# Binder design against a putative TetR family regulator

The target is a putative TetR family transcriptional regulator from Oscillospiraceae.

Target sequence: MDKKRITSKFKQTRSANTRQAIVEAAELCFCQKGYFETSVKELAASAKVSVGSFYFYFKDKDELLMEVYRDQNERFIQTISNSLHKTTQYKADRKAWLHEFILDLLQTYGKSAKMRSELRVLNYENPKISLQKGLISEQALSHIMKSIENSPMINDLKVKNSRIAILMVTDIVNFTYDRIAGENEYQEDNKNDIIEECFDIVYKYLFL

Starting minibinder sequence: SFEGMTGEEIADEMKRLLRAGDYDAAIALWDAVADSLSDDDPDENQDAAIDFLEIFRDSEEFRLFREVYRARYE

Structure prediction before any mutation:
């Protein structure tokens, strides 16, 4: 009996979720090449599917972009959850814990920064995308708030409104990444100094 | 081919093909529409293809088409 284990493993992953193969190809294309520069034909080719299969699952590239955006928000939720589960480290040295947490957020943000910068343009120009992006972001924020509410961190926060604090910290970290990633519009400051200022601001804001 | 048809006319033709059990023709029509949608040089046929997608994807017949398409390609 011949066993096609290697081929079966590869085919099983793709045939079990053709839709997911398209989403994964889109994530790579949008985050590396860019949303505006990636065509449906290129996405289908990258996913090894026909354009007919693409339109079977997605009305257009914008609908696919929103699915990729949803997946990126799930990655942020996962990063935050993983860090909040490090309760021993948190209790032993909260400053060191926050430092590692912010580095993990910067790394997670960096994987999608190209796509998110283009999404800011689309957000201003396209009301339908703006609405969908807003709904996805609100769902992610709700999950993050639940994770924080169930952690020891909730009792240590010195902020008036934890929801607004999450929004503000997220913005600070994301724009810190954009600054250190070289927007190439200004003289380069020391990247480590910028990151350390981000930690200092967030630590003081959240805990002092 | 769907050349010269409105999105509603394409949707009606797709529904007719599915009701008749002509699944090869239904898939061929779908793939022709998809090729038009992916064309870098848009024309009147692309506008009809866009309208067709919105109409047909909301229809009861799309449920049957999903089974037909998956059986052929997945």
């Amino acid at each position: 009996m011949d066993k096609k284990r290697i081929t079966s493993k590869f085919k099983q992953t793709r045939s079990a979720n053709t839709r997911q193969a398209i989403v994964e190809a889109a994530e790579l294309c949008f985050c590396q090449k860019g949303y505006f520069e990636t065509s449906v034909k290129e996405l289908a080719a990258s996913a090894k599917v026909s354009v007919g299969s693409f339109y079977f699952y997605f009305k257009d590239k914008d609908e696919l972009l929103m699915e990729v955006y949803r997946d990126q928000n799930e990655r942020f939720i996962q990063t935050i959850s993983n860090s909040l589960h490090k309760t021993t480290q948190y209790k032993a040295d909260r400053k060191a814990w926050l430092h590692e947490f912010i580095l993990d957020l910067l790394q997670t943000y960096g994987k999608s920064a190209k796509m998110r910068s283009e999404l800011r343009v689309l957000n201003y120009e396209n009301p339908k995308i703006s609405l969908q992006k807003g709904l996805i972001s609100e769902q992610a924020l709700s999950h993050i708030m639940k994770s924080i509410e169930n952690s020891p961190m909730i009792n240590d926060l010195k902020v008036k409104n934890s929801r607004i604090a999450i929004l503000m910290v997220t913005d600070i970290v994301n724009f810190t990444y954009d600054r250190i990633a070289g927007e190439n519009e200004y003289q380069e400051d020391n990247k480590n100094d910028i990151i350390e200022e981000c930690f200092d601001i967030v630590y003081k804001y959240l805990f002092l | 081919s769907f050349e010269g048809m409105t999105g509603e006319e394409i949707a009606d033709e797709m529904k007719r093909l599915l009701r008749a059990g002509d699944y090869d023709a239904a898939i061929a029509l779908w793939d022709a529409v998809a090729d038009s949608l992916s064309d870098d040089d848009p024309d009147e046929n692309q506008d009809a293809a866009i309208d067709f997608l919105e109409i047909f994807r909301d229809s009861e017949e799309f449920r049957l088409f999903r089974e037909v398409y998956r059986a052929r390609y997945e």

All structures and binding outcomes described here are predictions from a computational model, and none has been measured.

## Contacts around the target's Tyr55 and Phe56

The first mutant changes the binder's leucine 37 to aspartate, arginine 57 to methionine and tyrosine 69 to asparagine. Predicted affinity is far lower than for the starting design, and no reliable complex emerges. Originally, Leu37 lies against the target's Tyr55, Arg57 hydrogen bonds to the backbone of target Tyr55 and Phe56, and Tyr69 covers target Ser53 and Phe56. Methionine cannot donate those bonds, and the other replacements exchange nonpolar surface for small polar groups, so any of them could be responsible.

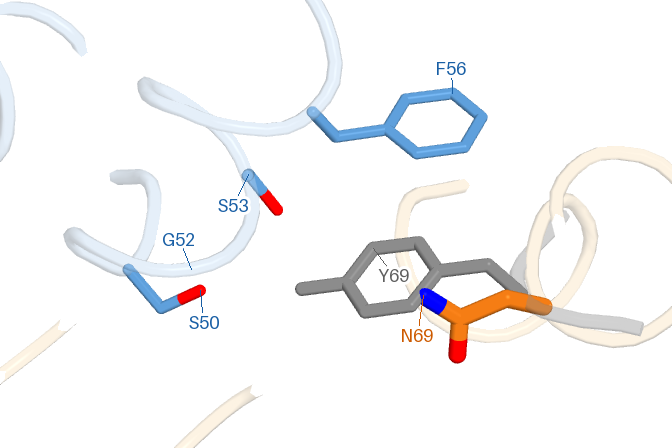
Tyrosine 69 to asparagine, overlaid on the earlier pose near target Gly52, Ser53 and Phe56, with the old side chain gray, the new one orange and target residues blue. The close-ups each come from a single predicted structure, whose polar contacts are dashed; the text goes by what most predictions agree on, which may be fewer bonds.

The next mutant takes serine 38 to asparagine, arginine 70 to serine and glutamate 74 to tyrosine. Computed binding goes down relative to the start. Asn38 keeps the target's Val51 but loses Val40 and Lys41, while Ser70 only grazes the target Phe56 that arginine rested against. At the binder's C-terminus, hydrogen bonds to target Thr18 and Tyr57 give way to a backbone bond with target Arg14. Binder Leu37 also loses its backbone bond to target Tyr55, suggesting a looser fit along the second helix.

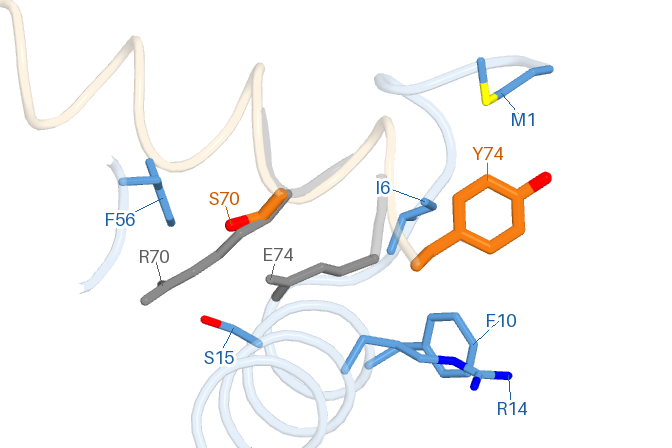
Glutamate 74 to tyrosine and arginine 70 to serine near target Arg14, Ser15 and Phe56, with the old binder overlaid on the new pose.

Changing serine 38 to alanine, tyrosine 69 to tryptophan and glutamate 74 to phenylalanine gives a better predicted binder than the start. Ala38 remains against the target's Lys41 and Val51. Trp69 gives up tyrosine's hydrogen bond to the target's Ser53 backbone but spreads over Gly52, Ser53 and Phe56. Phe74 trades glutamate's hydrogen bonds for contact with target Lys11, Arg14, Ser15 and Thr18, and binder Arg70 moves from target Phe56 to Ser15. Broader nonpolar coverage plausibly outweighs the lost bonds, though no substitution is tested alone. All three carry forward as the running best.

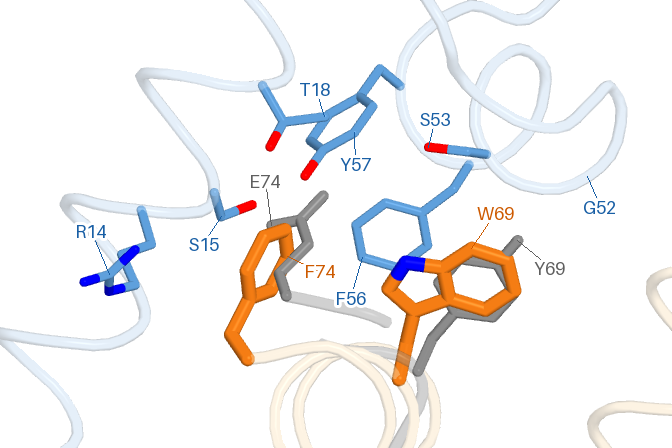
Glutamate 74 to phenylalanine and tyrosine 69 to tryptophan near target Arg14, Thr18, Ser53 and Phe56, with the old binder overlaid on the new pose.

## The C-terminal helix and its surroundings

With leucine 53 to glutamate, tryptophan 69 to tyrosine and arginine 70 to tryptophan, predicted affinity is lower than for the running best. Glu53 stays beside the target's Lys59 but loses leucine's contact with Tyr55. Tyr69 hydrogen bonds to target Ser53 and leaves Gly52, while Trp70 reaches target Lys11, Gln12 and Ser15. Target Phe56 loses both its backbone bond from binder Arg57 and its contact with binder Phe65, which may matter more than the additions.

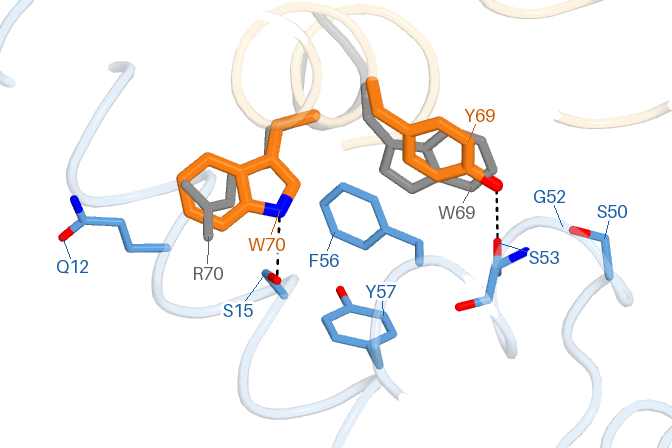
Tryptophan 69 to tyrosine and arginine 70 to tryptophan near target Gln12, Ser15, Ser53 and Phe56.

Another mutant combines aspartate 31 to glutamate, alanine 38 to glutamine and phenylalanine 74 to leucine. Computed binding goes down sharply. Position 31 stays peripheral, Gln38 keeps the target's Val51 but not Lys41, and Leu74 retains only target Arg14 and Ser15. The whole pose shifts, separating binder Ala34 from target Tyr55. Glutamine may be too long for a spot where the helix approaches the target closely, although the other substitutions could contribute.

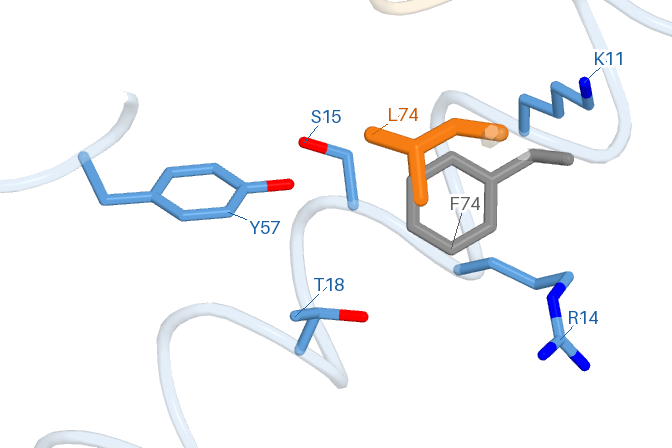
Phenylalanine 74 to leucine beside target Lys11, Arg14, Ser15 and Thr18.

Aspartate 31 to lysine, arginine 70 to lysine and arginine 72 to alanine together make a poorer predicted binder. Position 31 loses its faint contact with the target's Gly52, and position 72 has no lasting contact before or after. Lys70 lies against target Phe56 instead of Ser15, while binder Phe65 comes off Phe56. That lost aromatic contact is a possible cause, but the changes are small and explain little.

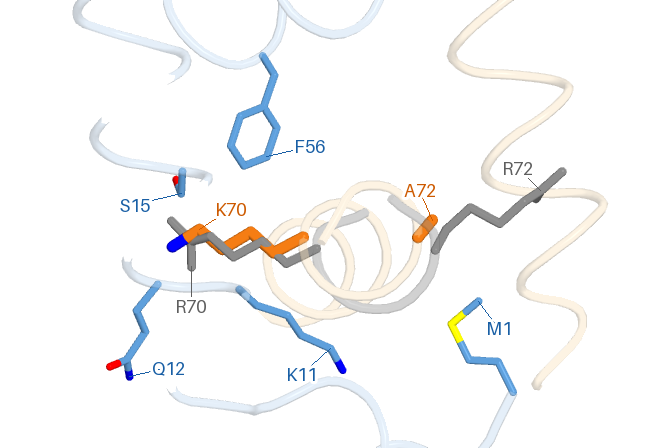
Arginine 70 to lysine and arginine 72 to alanine, with target Lys11, Gln12, Ser15 and Phe56.

For alanine 34 to leucine, aspartate 35 to proline and arginine 57 to glutamine, predicted affinity is much lower. The model cannot settle on a placement, so the reasons are inferred from the running best. There, Ala34 fits against the target's Val51 and Tyr55, where leucine may be too bulky. Proline at the neighboring position could distort the helix, and glutamine may fall short of the target backbone that Arg57 reaches.

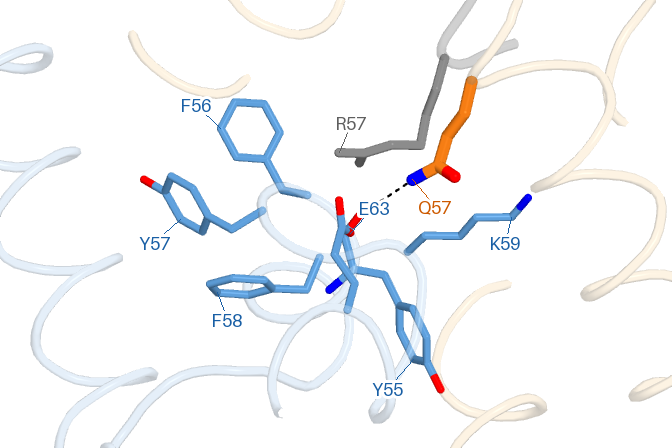
Arginine 57 to glutamine near target Tyr55, Phe56 and Lys59.

The mutant with glutamate 67 to histidine, tryptophan 69 to valine and phenylalanine 74 to threonine is inferior by the computed score. Position 67 has only a marginal contact with the target's Ser8 to lose. Val69 keeps target Phe56 but cannot span Gly52 and Ser53, Thr74 disengages, and binder Arg70 leaves target Ser15. This fits a preference for large side chains at this end of the binder.

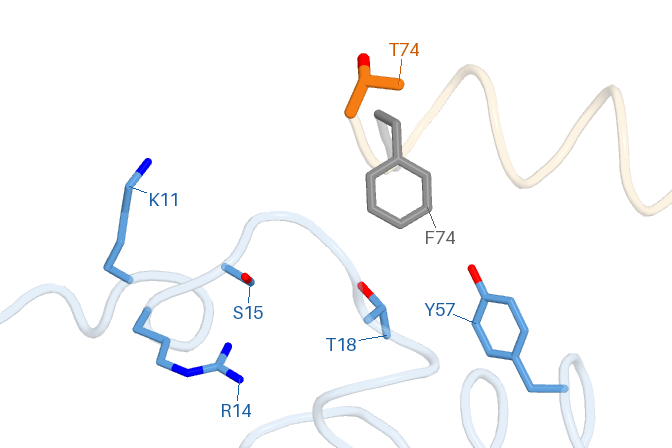
Phenylalanine 74 to threonine beside target Lys11, Arg14, Ser15 and Thr18.

## The target backbone at Tyr55 and Phe56 and the flanking patches

Substituting leucine 37 to methionine, arginine 57 to lysine and glutamate 67 to methionine sends computed binding far down. Met37 preserves leucine's contacts with the target's Tyr55, Lys57 preserves the bonds to the target's Tyr55 and Phe56 backbone, and Met67 is off the interface. Binder Phe62 gains target Phe56, while binder Arg70 loses target Ser15 and binder Phe74 loses target Lys11 and Thr18. These modest shifts do not account for so large a drop.

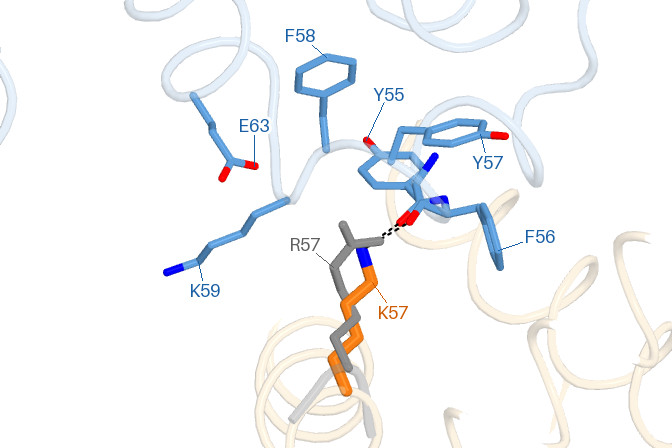
Arginine 57 to lysine near target Tyr55, Phe56 and Lys59.

Next come alanine 38 to isoleucine, tryptophan 69 to asparagine and phenylalanine 74 to histidine. The result is a much poorer predicted binder, with no dependable docked structure. Branched isoleucine may crowd the target's Lys41 and Val51, asparagine cannot match tryptophan's coverage of target Gly52, Ser53 and Phe56, and histidine offers a smaller, more polar ring. Both ends of the interface change, so their effects cannot be separated.

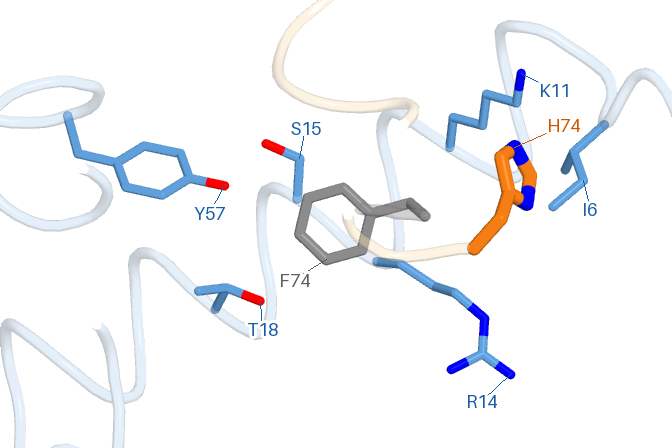
Phenylalanine 74 to histidine, overlaid on the earlier pose near target Lys11, Arg14, Ser15 and Thr18.

When arginine 57 to proline accompanies tryptophan 69 to tyrosine and arginine 72 to proline, predicted affinity is far lower. The binder's position again becomes uncertain. Tyrosine at 69 docks well enough in the starting design, which points toward the prolines. Both sit in helices, where proline disrupts backbone hydrogen bonding, and Pro57 also removes the side chain that bonds to the target's Tyr55 and Phe56.

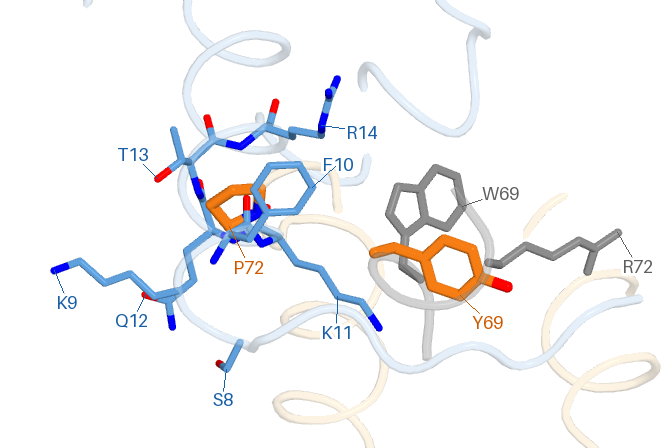
Tryptophan 69 to tyrosine and arginine 72 to proline, overlaid on the earlier pose, with target Ser8 through Arg14.

With aspartate 35 to glutamate, arginine 57 to lysine and arginine 70 to tyrosine, computed binding goes up. Glu35 only brushes the target's Lys41 and Val51. Lys57 keeps arginine's bonds to the target backbone and also rests against Phe56. Tyr70 extends from target Ser15 to Lys11 and Phe56, linking the two patches. Binder Ala38 gains target Val40, and binder Phe62 gains target Phe56. Fuller enclosure of that ring is a likely benefit, but lysine 57 also appears in an earlier mutant that fares badly, so it cannot take the credit alone. All three substitutions enter the new running best.

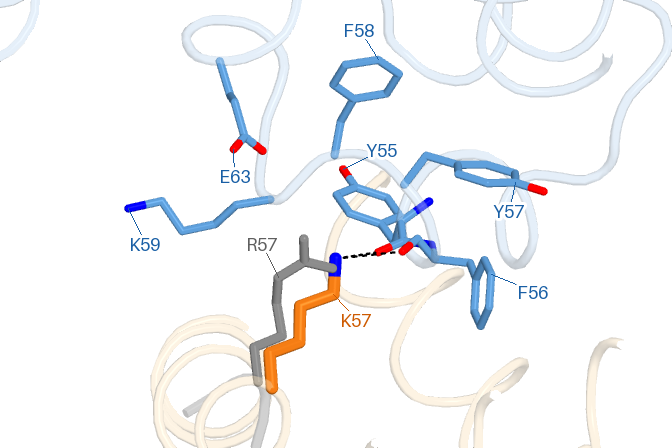
Arginine 57 to lysine beside target Tyr55, Phe56, Tyr57 and Lys59.

## The rim of the interface and the side chains around Phe56

Phenylalanine 62 to tyrosine, tryptophan 69 to tyrosine and phenylalanine 74 to leucine yield a poorer predicted binder than this running best. Tyr62 makes only glancing contact with the target's Phe56, and Tyr69 again exchanges target Gly52 for a bond to the Ser53 backbone. Leu74 keeps the backbone bond to target Arg14, but its side chain moves from target Arg14 and Ser15 to Thr18, Phe56 and Tyr57. Binder Lys57 no longer lies against target Phe56, and binder Leu53 leaves target Lys59. The rearranged cluster apparently fits less well.

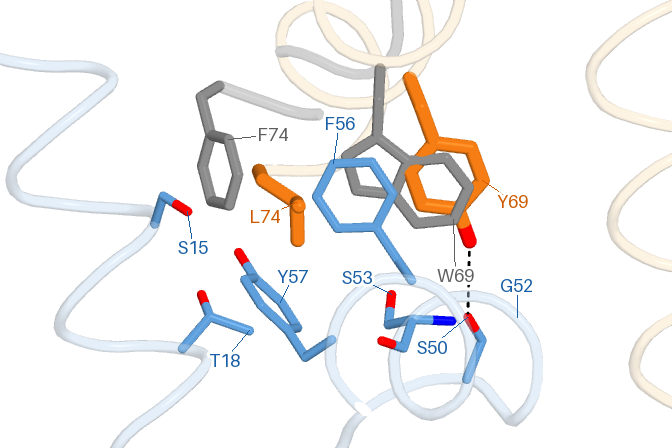
Phenylalanine 74 to leucine and tryptophan 69 to tyrosine near target Thr18, Ser53, Phe56 and Tyr57.

The mutant carrying leucine 53 to tyrosine, lysine 57 to proline and phenylalanine 74 to glutamine has lower predicted affinity. Tyr53 touches the target's Tyr55 in place of Lys59, and Gln74 hydrogen bonds to target Arg14 but loses Ser15. Pro57 forfeits all of lysine's contacts. Binder Leu37 also loses its bond to target Tyr55, and binder Ala38 leaves target Val51, although binder Glu35 now meets it. The missing bonds around target Tyr55 and Phe56 are a plausible cost.

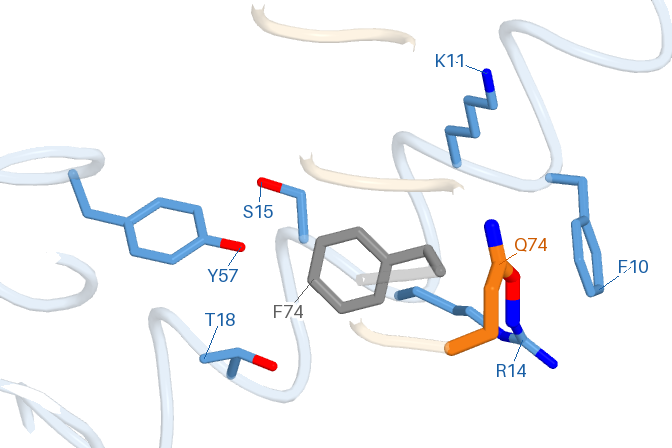
Phenylalanine 74 to glutamine beside target Lys11, Arg14, Ser15 and Thr18.

After alanine 34 to proline, aspartate 40 to asparagine and leucine 53 to valine, computed binding goes down steeply. No trustworthy arrangement of the complex is found. Asp40 sits in a loop and merely skims the target's Ser39, so the helical positions are likelier causes. Proline could bend the segment facing target Val51 and Tyr55, while valine is shorter than the leucine reaching target Lys59 and less suited to a helix.

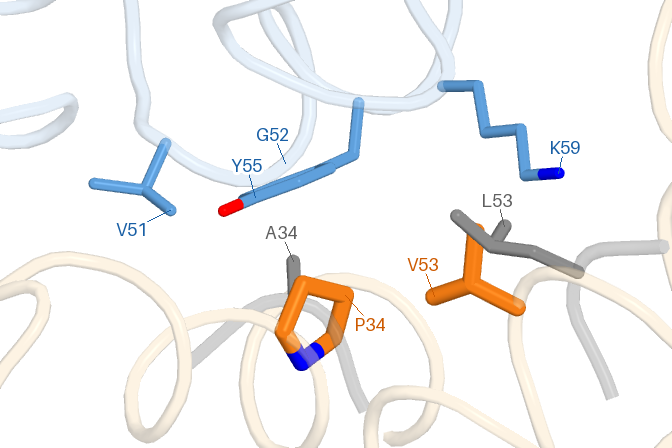
Alanine 34 to proline and leucine 53 to valine, overlaid on the earlier pose near target Val51, Tyr55 and Lys59.

A mutant with aspartate 31 to lysine, glutamate 35 to aspartate and phenylalanine 65 to methionine is far inferior by the computed score. Lys31 loses the slight contact with the target's Gly52, Asp35 no longer brushes target Lys41, and Met65 still touches target Phe56. However, binder Lys57 loses both its bond to and its contact with Phe56, and binder Trp69 leaves target Ser53. The rigid Phe65 ring may help position these neighbors. Alternatively, the charge reversal at 31 may hurt, since both mutants containing it decline.

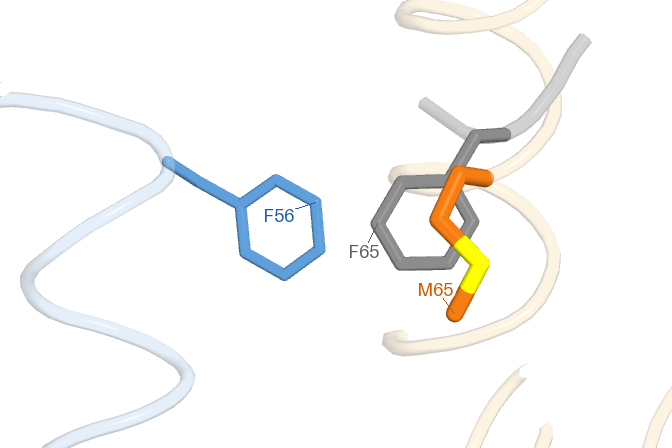
Phenylalanine 65 to methionine beside target Phe56.

## What the predictions favor

The best design overall comes from the mutant that introduces Glu35, Lys57 and Tyr70, and it also carries the earlier Ala38, Trp69 and Phe74. Its predicted affinity is far higher than that of the start, and its interface is modelled with confidence.

Final sequence: SFEGMTGEEIADEMKRLLRAGDYDAAIALWDAVAESLADDDPDENQDAAIDFLEIFKDSEEFRLFREVWYARYF

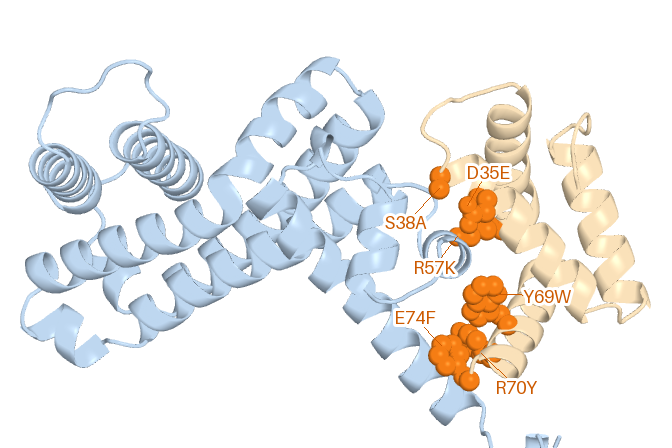
The whole final complex, with the target pale blue, the binder pale orange and the side chains that differ from the start as orange spheres.

The predictions favor a binder that surrounds the target's Phe56. Binder Trp30, Phe62, Phe65, Trp69 and Tyr70 supply aromatic surface there, joined by the long side chains of Lys57 and Arg66. Position 57 appears to need a long hydrogen bond donor, lysine or arginine, for the backbone of target Tyr55 and Phe56. Binder Trp30 adds a bond to the target's Gly52 backbone, and the backbone of binder Leu37 bonds to target Tyr55.

On one flank, the small binder residues Ala34 and Ala38 suit the close approach to target Val40, Lys41, Val51 and Tyr55. On the other, binder Tyr70 and Phe74 lay their rings along target Lys11, Arg14 and Ser15. Binder Leu53 covers target Lys59 at the rim.

Because the substitutions come in groups, the warnings are inferences. The predictions disfavor prolines within the binder's helices, larger side chains at 34 and 38, lysine at 31, smaller or more polar replacements for Trp69 and Phe74, and polar contacts gained at the expense of the fit around the target's Phe56.